The target was a bacterial barstar (barnase inhibitor) domain-containing protein.

Target sequence: MKKEILIDGSKILDKTSLYTELNNKLMPNEDWKLGESLDAFNDLLYGGFGEINGNEPVRLIWKDFLRMKELFGHDFTLNFYHEKLKYPNSYNNNLIENSIKELNAGTGKTYFEIILEIIADHPNIELVAE

Starting binder sequence: MRIIRDKEKALRILKEAFKDSYFVKEIAKRDDIESIELEIDGNIVIATVKIKGQPPLRRKLINEDGINIEALIEE

The two are predicted to dock like this:
């Protein structure tokens, strides 16, 4: 019998509320919170803390999932990269600029598509898009 | 693609580029790590960590913030 975890996409309006919902549903009994990053999301799916125990089979039910595609789509992702360029950070601006180039050329991945790839990296997790 | 097998350098790269990673925070606390190998390809880093008495741990890490890992390698 698979464990089911519900992500309520209707509560997600931006990057902050995305990670708030993930923490609320995957970390409800932890006395700490994960940061707002794709690595934190990936860590949640690896399990060993929070609601996912190791490689147990899990159905991740994500309500309002199609709206996530639009919310974290091309424009969001482009803005996400542009915000990183605004800070005086000489570290790897070339990588960020290349990601922007790829996105504008139609060969890059949106933030949403990266989330999908992260989920796909975990074969014990079945995404149920609603 | 770059491969880093120097344990101390690998750990420094993990700590600097992935400071919010739960995996990295937990690894940084340990004193029984036998080896760390990093496979670096663009913004993707695959870390293989061997802890004494355990199977190797393998993790995909995403350099979302664009930290200049090449500069960290050269230090």
């Amino acid at each position: 019998m698979k464990k089911e975890i519900l992500i309520d996409g209707s509560k997600i309006l931006d990057k902050t509320s995305l990670y708030t919902e993930l923490n609320n549903k995957l970390m409800p009994n932890e006395d700490w919170k994960l940061g707002e990053s794709l690595d934190a999301f990936n860590d949640l799916l690896y399990g060993g803390f929070g609601e996912i125990n190791g490689n147990e089979p899990v159905r991740l039910i994500w309500k309002d999932f199609l709206r996530m595609k639009e919310l974290f789509g091309h424009d969001f992702t482009l803005n996400f990269y542009h915000e990183k360029l605004k800070y005086p950070n000489s570290y790897n601006n070339n990588l960020i600029e290349n990601s922007i180039k790829e996105l504008n050329a139609g060969t890059g991945k949106t933030y949403f598509e990266i989330i999908l790839e992260i989920i796909a990296d975990h074969p014990n997790i079945e995404l149920v898009a609603e | 693609m770059r491969i880093i097998r120097d344990k101390e350098k690998a750990l420094r790269i993990l700590k600097e580029a992935f400071k919010d990673s739960y995996f990295v925070k937990e690894i940084a606390k340990r004193d029984d790590i036998e080896s760390i190998e990093l496979e670096i390809d663009g913004n993707i880093v695959i870390a293989t960590v061997k802890i004494k008495g355990q199977p190797p741990l393998r993790r995909k890490l995403i350099n979302e913030d664009g930290i200049n890992i090449e500069a960290l390698i050269e230090e």

All structures and binding effects described here were computed rather than measured, and the predictions may be mistaken.

## Variant 1: R59E, E64Q

Binder R59, on strand 4, rested against target Y46. Binder E64, in a loop, formed a salt bridge with target K15, contacted S37, L38 and F80, and hydrogen-bonded to the L38 backbone. R59E and E64Q, applied to the starting design, yielded a looser predicted binder, so the start remained the running best. The variant could not be placed reliably on the target. A shorter, acidic residue at 59 may have covered the tyrosine ring less well, and glutamine cannot form a salt bridge, but the effects were not separable.

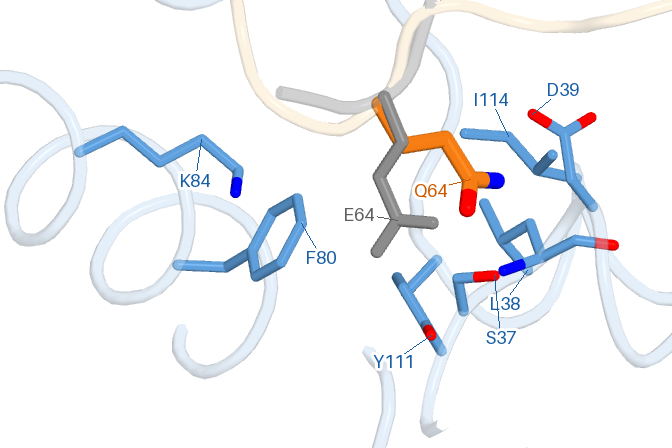
E64Q, with the variant overlaid on the earlier design's pose, near target S37, L38, D39 and F80 (old side chain gray, new side chain orange, target residues blue). Throughout, dashed lines are the polar contacts of just the one model drawn; the text counts only contacts that most of the models share.

## Variant 2: A47I

Binder A47, on strand 3, had no consistent contact with the target. Taken on its own, A47I appeared binding-neutral in the prediction and was not kept. Isoleucine also stayed clear of the target, so the added hydrophobic bulk presumably had nothing to offer the interface.

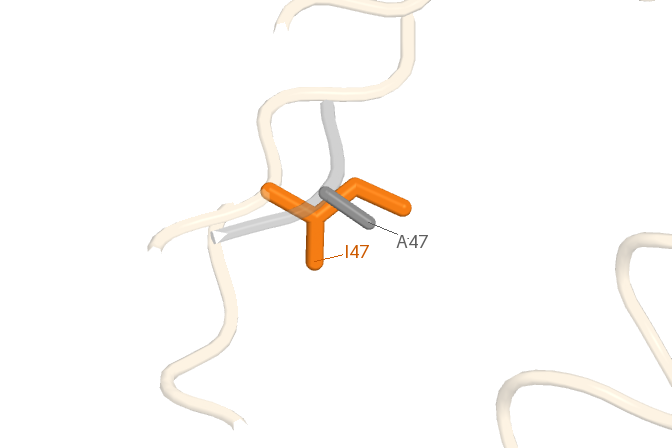
A47I, with no target residue near enough to be drawn.

## Variant 3: S21P, K60R, E64N

Binder S21, in a loop, only grazed target D43. Binder K60, on strand 4, made a backbone hydrogen bond with target N42 and a salt bridge with D121, while binder E64 engaged target K15, S37, L38 and F80. Incorporating S21P, K60R and E64N was predicted to leave affinity about the same, and the running best stood.

P21 lay against target D39 and D43. R60 kept the lysine's interactions and added a backbone hydrogen bond with target Y46, whereas N64 lost the salt bridge and contacted target L38 and I114. Elsewhere, binder D20 and D65 gained hydrogen bonds with target S37 and K84, respectively, while binder I62 lost its bond to target D39 and binder Y22 its packing against target D43. Gains and losses may have cancelled.

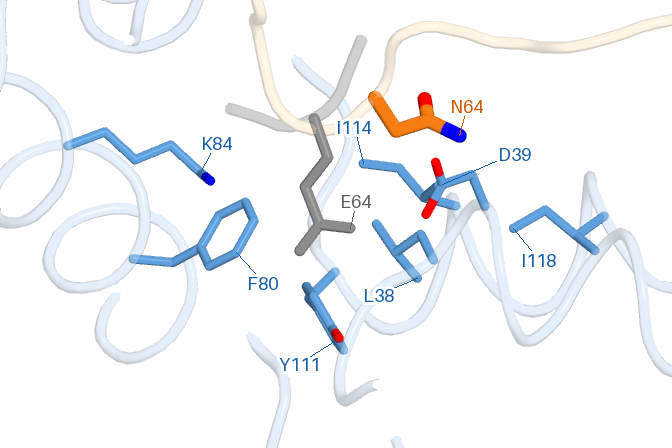
E64N near target L38, D39, F80 and I114.

## Variant 4: F23P, R59D, I69L

Binder F23, in helix 2, lightly touched target D43, and binder R59 lay against target Y46. Binder I69, in helix 3, made no lasting contact. F23P, R59D and I69L, compared with the running best, were predicted to reduce affinity and were discarded. No dependable pose emerged. Proline lacks an amide hydrogen and may have distorted the helix, while aspartate offers little surface to a tyrosine ring. Either could have contributed.

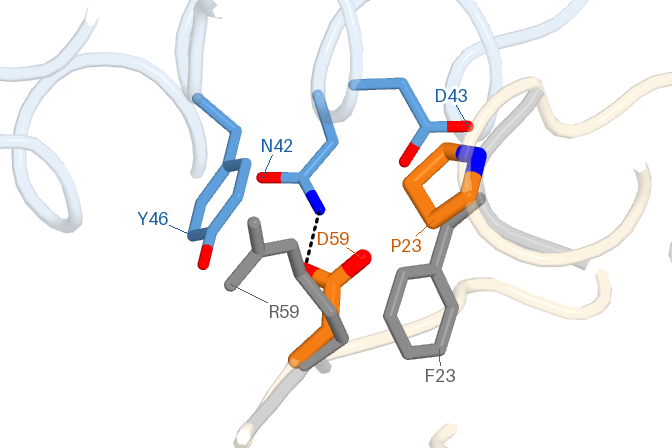
R59D and F23P near target N42, D43 and Y46.

## Variant 5: Y22I, I69K

Binder Y22, in helix 2, nestled against target W32, D43 and F49 and made a backbone hydrogen bond with D43. Binder I69 lay off the interface. Y22I and I69K together yielded a looser predicted binder and were not retained. The binding mode was uncertain. A branched aliphatic residue may have suited the target's aromatic pair less well than a flat ring, although a charge at 69 could also have disturbed the binder's fold.

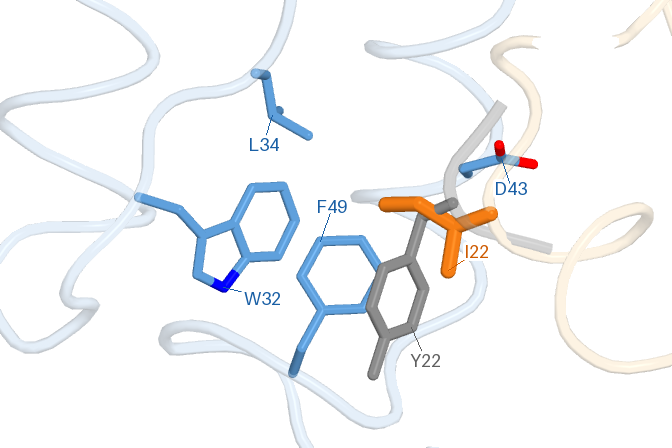
Y22I near target W32, L34, D43 and F49.

## Variant 6: E70Q

Binder E70, in helix 3, had only marginal contact with target N92. By itself, E70Q appeared binding-neutral in the model and was not adopted. That would fit a peripheral charge of little importance, but the variant's pose was unreliable, leaving this reading tentative.

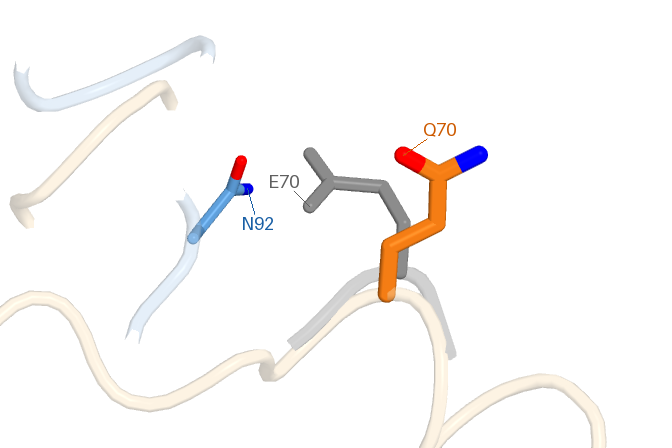
E70Q near target N92.

## Variant 7: I67Y, N68L

Binder I67 brushed target Y91 and N92, and its loop neighbour N68 sat against target N92. Incorporating I67Y and N68L was predicted to reduce affinity, and both were dropped. No trustworthy complex was obtained. The tyrosine may have been too bulky here, or leucine a poor partner for the target's polar asparagine.

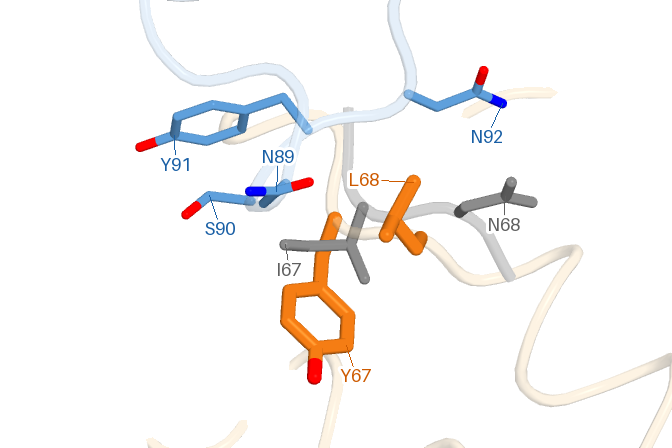
I67Y and N68L near target N89, S90, Y91 and N92.

## Variant 8: R59Q, E64M

Binder R59 contacted target Y46, and binder E64 bridged to target K15 while lying against S37, L38 and F80. Relative to the running best, R59Q with E64M was predicted to lower affinity, and the starting design was retained. The pose was again unresolved. Replacement of R59 had now repeatedly accompanied weaker predicted binding, suggesting that its long, cationic side chain suited target Y46, though it was never mutated alone.

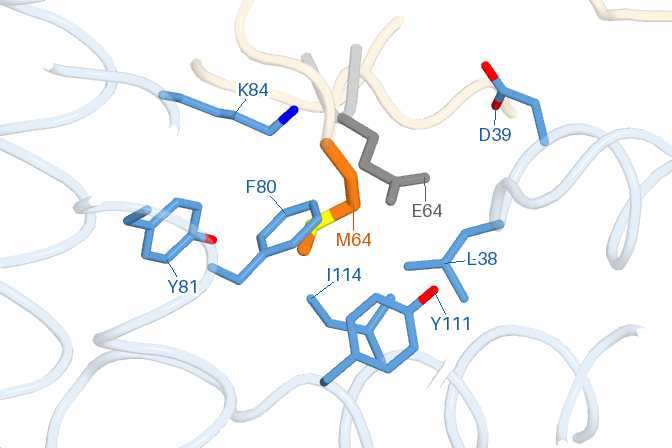
E64M near target L38, D39, F80 and I114.

## Variant 9: S21L

Binder S21 made only slight contact with target D43. S21L, applied to this binder, yielded a much tighter predicted binder and became the running best.

Leucine spread across D39, A40 and D43 on a target helix. Binder F23 and N63 gained backbone hydrogen bonds with target D43 and D39, respectively, while binder Y22 no longer packed against D43. Although this surface was acidic, the alanine and the aspartates' methylene groups offered nonpolar area that serine was probably too small to cover. As a lone mutation, S21L accounted for the predicted gain.

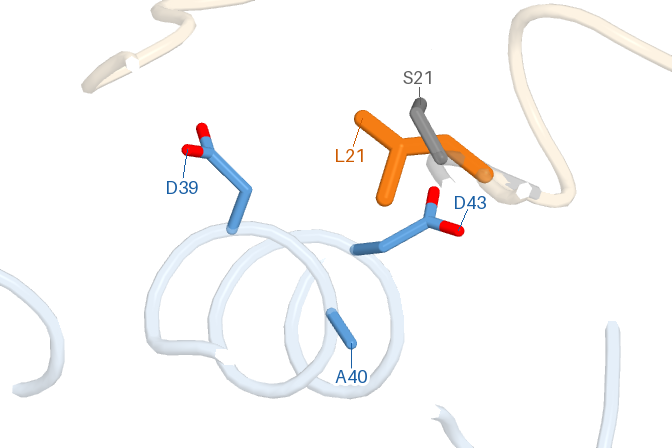
S21L near target D39, A40 and D43.

## Variant 10: G66I, N68D

Binder G66 formed a main-chain hydrogen bond with target N92, and binder N68, in the same loop, rested against that residue. Taken together, G66I and N68D appeared to favor binding in the prediction, and both were carried forward.

I66 kept the hydrogen bond and reached target Y81, L95 and I96, while D68 still contacted N92. Binder L21 lost contact with target A40, and binder I62 and N63 lost their backbone bonds with target D39. Covering a hydrophobic patch that glycine could not fill was a plausible source of the gain, but a contribution from N68D could not be excluded.

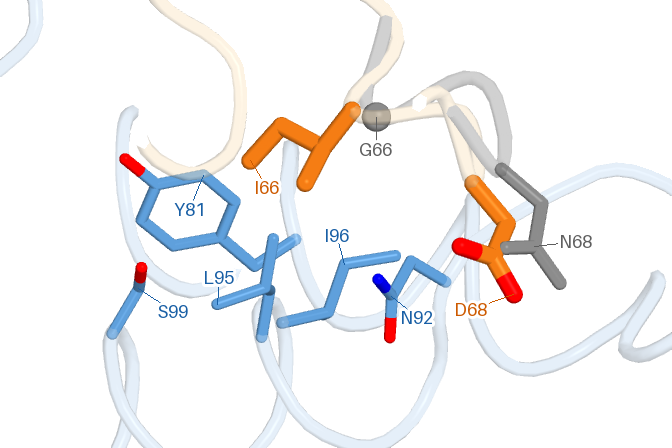
G66I and N68D near target Y81, N92, L95 and I96.

## Variant 11: D65E

Binder D65, in a loop, formed a salt bridge with target K84 and lay against Y91. Incorporating D65E was predicted to reduce affinity sharply, and the running best was unchanged.

E65 kept the salt bridge and added a backbone hydrogen bond with target K84, but left Y91. Binder F18 and I62 gained interactions with target D39, and binder I66 with target K84. These contacts did not explain so large a drop. The longer acid may have been hard to accommodate in this background, next to binder E64.

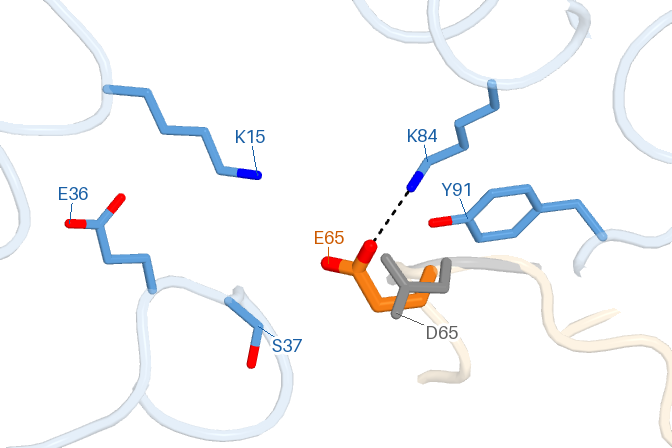
D65E near target K15, S37, K84 and Y91.

## Variant 12: I66Q

Binder I66 lay against target Y81, L95 and I96 and shared a main-chain hydrogen bond with N92. I66Q, compared with the running best, was predicted to reduce affinity, so isoleucine was retained.

Glutamine kept the N92 bond, still touched target L95 and I96, and hydrogen-bonded to the I96 backbone, but lost Y81. Binder F18 and I62 gained interactions with target D39. The added polar bonding apparently did not compensate for placing an amide on a hydrophobic patch, which supported a role for the isoleucine side chain itself.

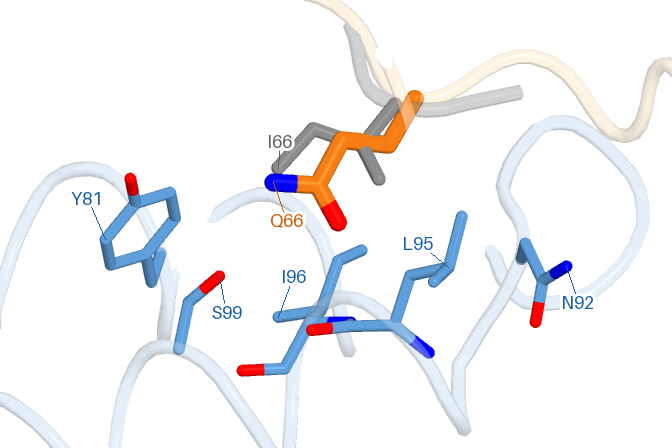
I66Q near target Y81, N92, L95 and I96.

## Variant 13: Y22N, D68K

Binder Y22 contacted target W32 and F49 and made a backbone hydrogen bond with D43, while binder D68 adjoined target N92. Y22N and D68K together yielded a much looser predicted binder and were set aside.

N22 kept the D43 bond and the F49 contact but no longer reached target W32. K68 had no persistent partner, and binder E64 lost hydrogen bonds it had been making with target D39 and Y111. Both the missing ring at 22 and the charge reversal at 68 may have weakened the modelled interface.

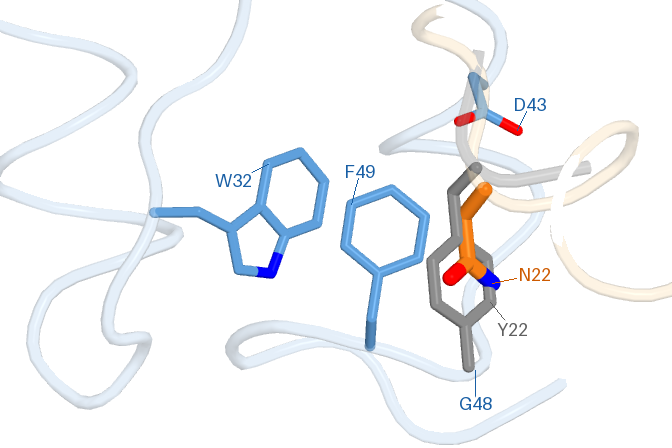
Y22N near target W32, D43, G48 and F49.

## Variant 14: L21S, L61F, I66G

Binder L21 covered target D39 and D43, binder L61 on strand 4 grazed target N42, and binder I66 occupied the target's Y81, L95 and I96 patch. As a set, L21S, L61F and I66G appeared to disfavor binding strongly in the prediction, and none was kept.

S21 hydrogen-bonded to target D43, F61 only skimmed D39, and G66 made glancing contacts with Y91, N92, L95 and I96. Binder F18, Y22 and I62 picked up interactions with target D39 or D43, while binder E64 lost its bonds with target D39 and Y111. Reverting positions 21 and 66 probably uncovered nonpolar surface at both sites, although the share due to L61F was unknown.

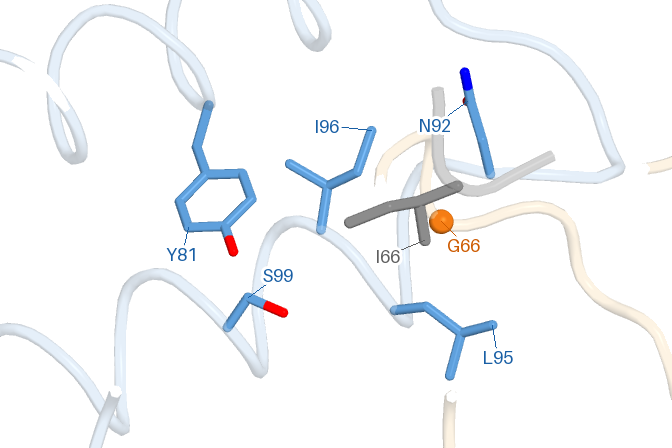
I66G near target Y81, N92, L95 and I96.

## Variant 15: Y22L, I66V

Binder Y22 sat against target W32 and F49, and binder I66 against target Y81, L95 and I96. Incorporating Y22L and I66V was predicted to cut affinity substantially, leaving the running best in place. The variant had no well-defined position on the target. Both replacements were hydrophobic, so shape probably mattered too: leucine lacks a flat ring, and valine is a carbon shorter than isoleucine. Their separate effects were not established.

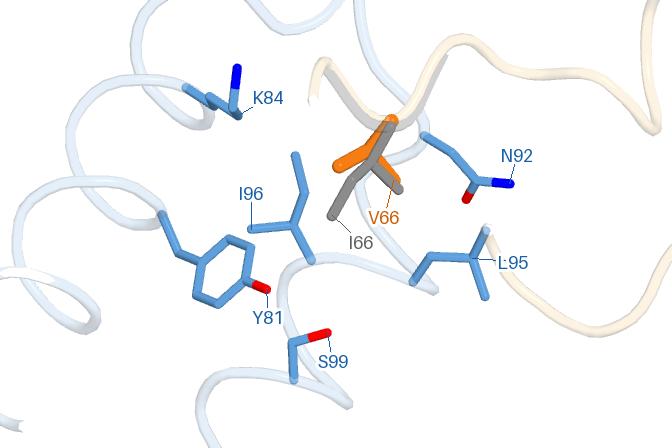
I66V near target Y81, K84, L95 and I96.

## Variant 16: K60R, N63R, E64K

Binder K60 formed a salt bridge with target D121 and backbone hydrogen bonds with N42 and Y46. Binder N63, in a loop, lightly contacted target D39. Binder E64 paired with target K15, contacted S37, L38 and F80, and hydrogen-bonded with L38, D39, K84 and Y111, but also lay close to the like charge of D39. Against the running best, K60R, N63R and E64K were predicted to reduce affinity greatly and were not carried forward.

No credible pose was found. K60R had been part of neutral variant 3, making the other mutations likelier causes. Lysine at 64 may have been repelled by target K15 and K84, and arginine at 63 may have crowded the loop.

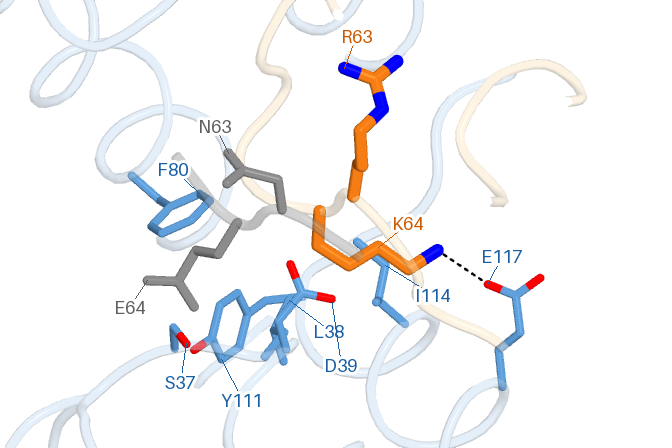
E64K and N63R near target S37, L38, D39, F80 and E117.

## Variant 17: Y22H, E64A, D65E

Binder Y22 contacted target W32 and F49, with a backbone hydrogen bond to D43. Binder E64 bridged to target K15 and lay against S37, L38 and F80, close to acidic D39. Binder D65 paired with target K84 and touched Y91. Y22H, E64A and D65E, applied to this binder, yielded a tighter predicted binder that became the running best.

H22 preserved the tyrosine's contacts, consistent with a preference for a flat ring. A64 gave up the salt bridge but retained contact with target L38 and a backbone bond with D39. E65 kept the K84 salt bridge, reached target S37 and made backbone bonds with D39 and K84, although it too lay near the charge of D39. Binder L21 regained target A40, binder I62 met target L38, and binder N63 recovered its backbone bond with target D39.

Because D65E alone had been strongly unfavorable in the prediction, its effect appeared to depend on context. Shrinking residue 64 may have freed room for E65 and relieved repulsion between neighbouring acids, but no mutation could be credited individually.

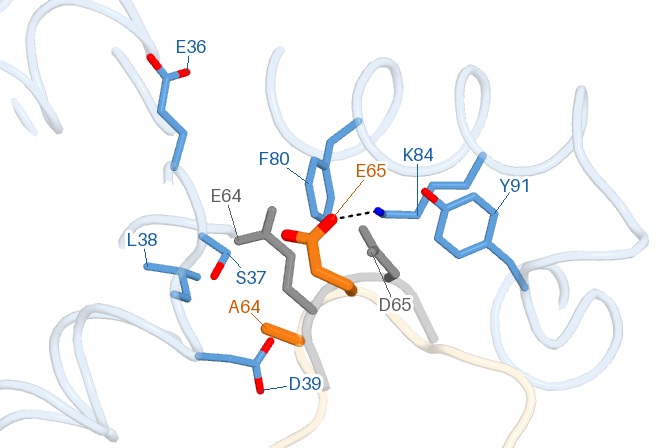
E64A and D65E near target S37, L38, D39, K84 and Y91.

## Final design and target preferences

Variant 17 was the best design overall, carrying S21L, Y22H, E64A, D65E, G66I and N68D. It was predicted to bind far better than the start, and its interface was modelled with confidence.

Final binder sequence: MRIIRDKEKALRILKEAFKDLHFVKEIAKRDDIESIELEIDGNIVIATVKIKGQPPLRRKLINAEIIDIEALIEE

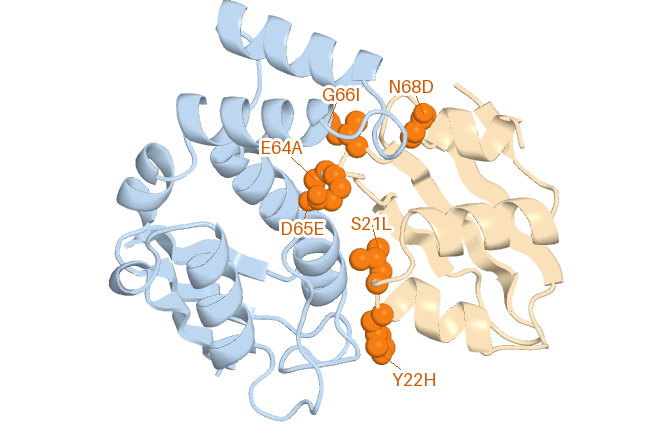
The final complex, with the target pale blue, the binder pale orange and side chains that differ from the start shown as orange spheres.

The predictions favored well-fitted hydrophobic side chains at binder positions 21 and 66: leucine over target D39, A40 and D43, and isoleucine against target Y81, L95 and I96. These preferences had the most direct support, from single mutations. An aromatic ring at binder 22, histidine or tyrosine, appeared to suit target W32 and F49.

On strand 4, the favored designs kept binder R59 against target Y46 and a positive charge at binder 60 for target D121, followed by binder I62 against target L38 and I118. In the loop, the predictions favored an acid at binder 65 facing target K84, with glutamate succeeding only in the variant that also had alanine at 64. Binder I67 and D68 lined the target's S90 to N92 loop, and backbone hydrogen bonds with target D39, N42, D43, Y46 and N92 supported the interface.

The predictions argued against serine at binder 21, a polar or smaller residue at 66, and adjacent glutamates at 64 and 65. Less certainly, because these changes came only in combinations, they disfavored losing the ring at 22, replacing R59, placing proline at 23, and introducing positive charge at 63, 64 or 68.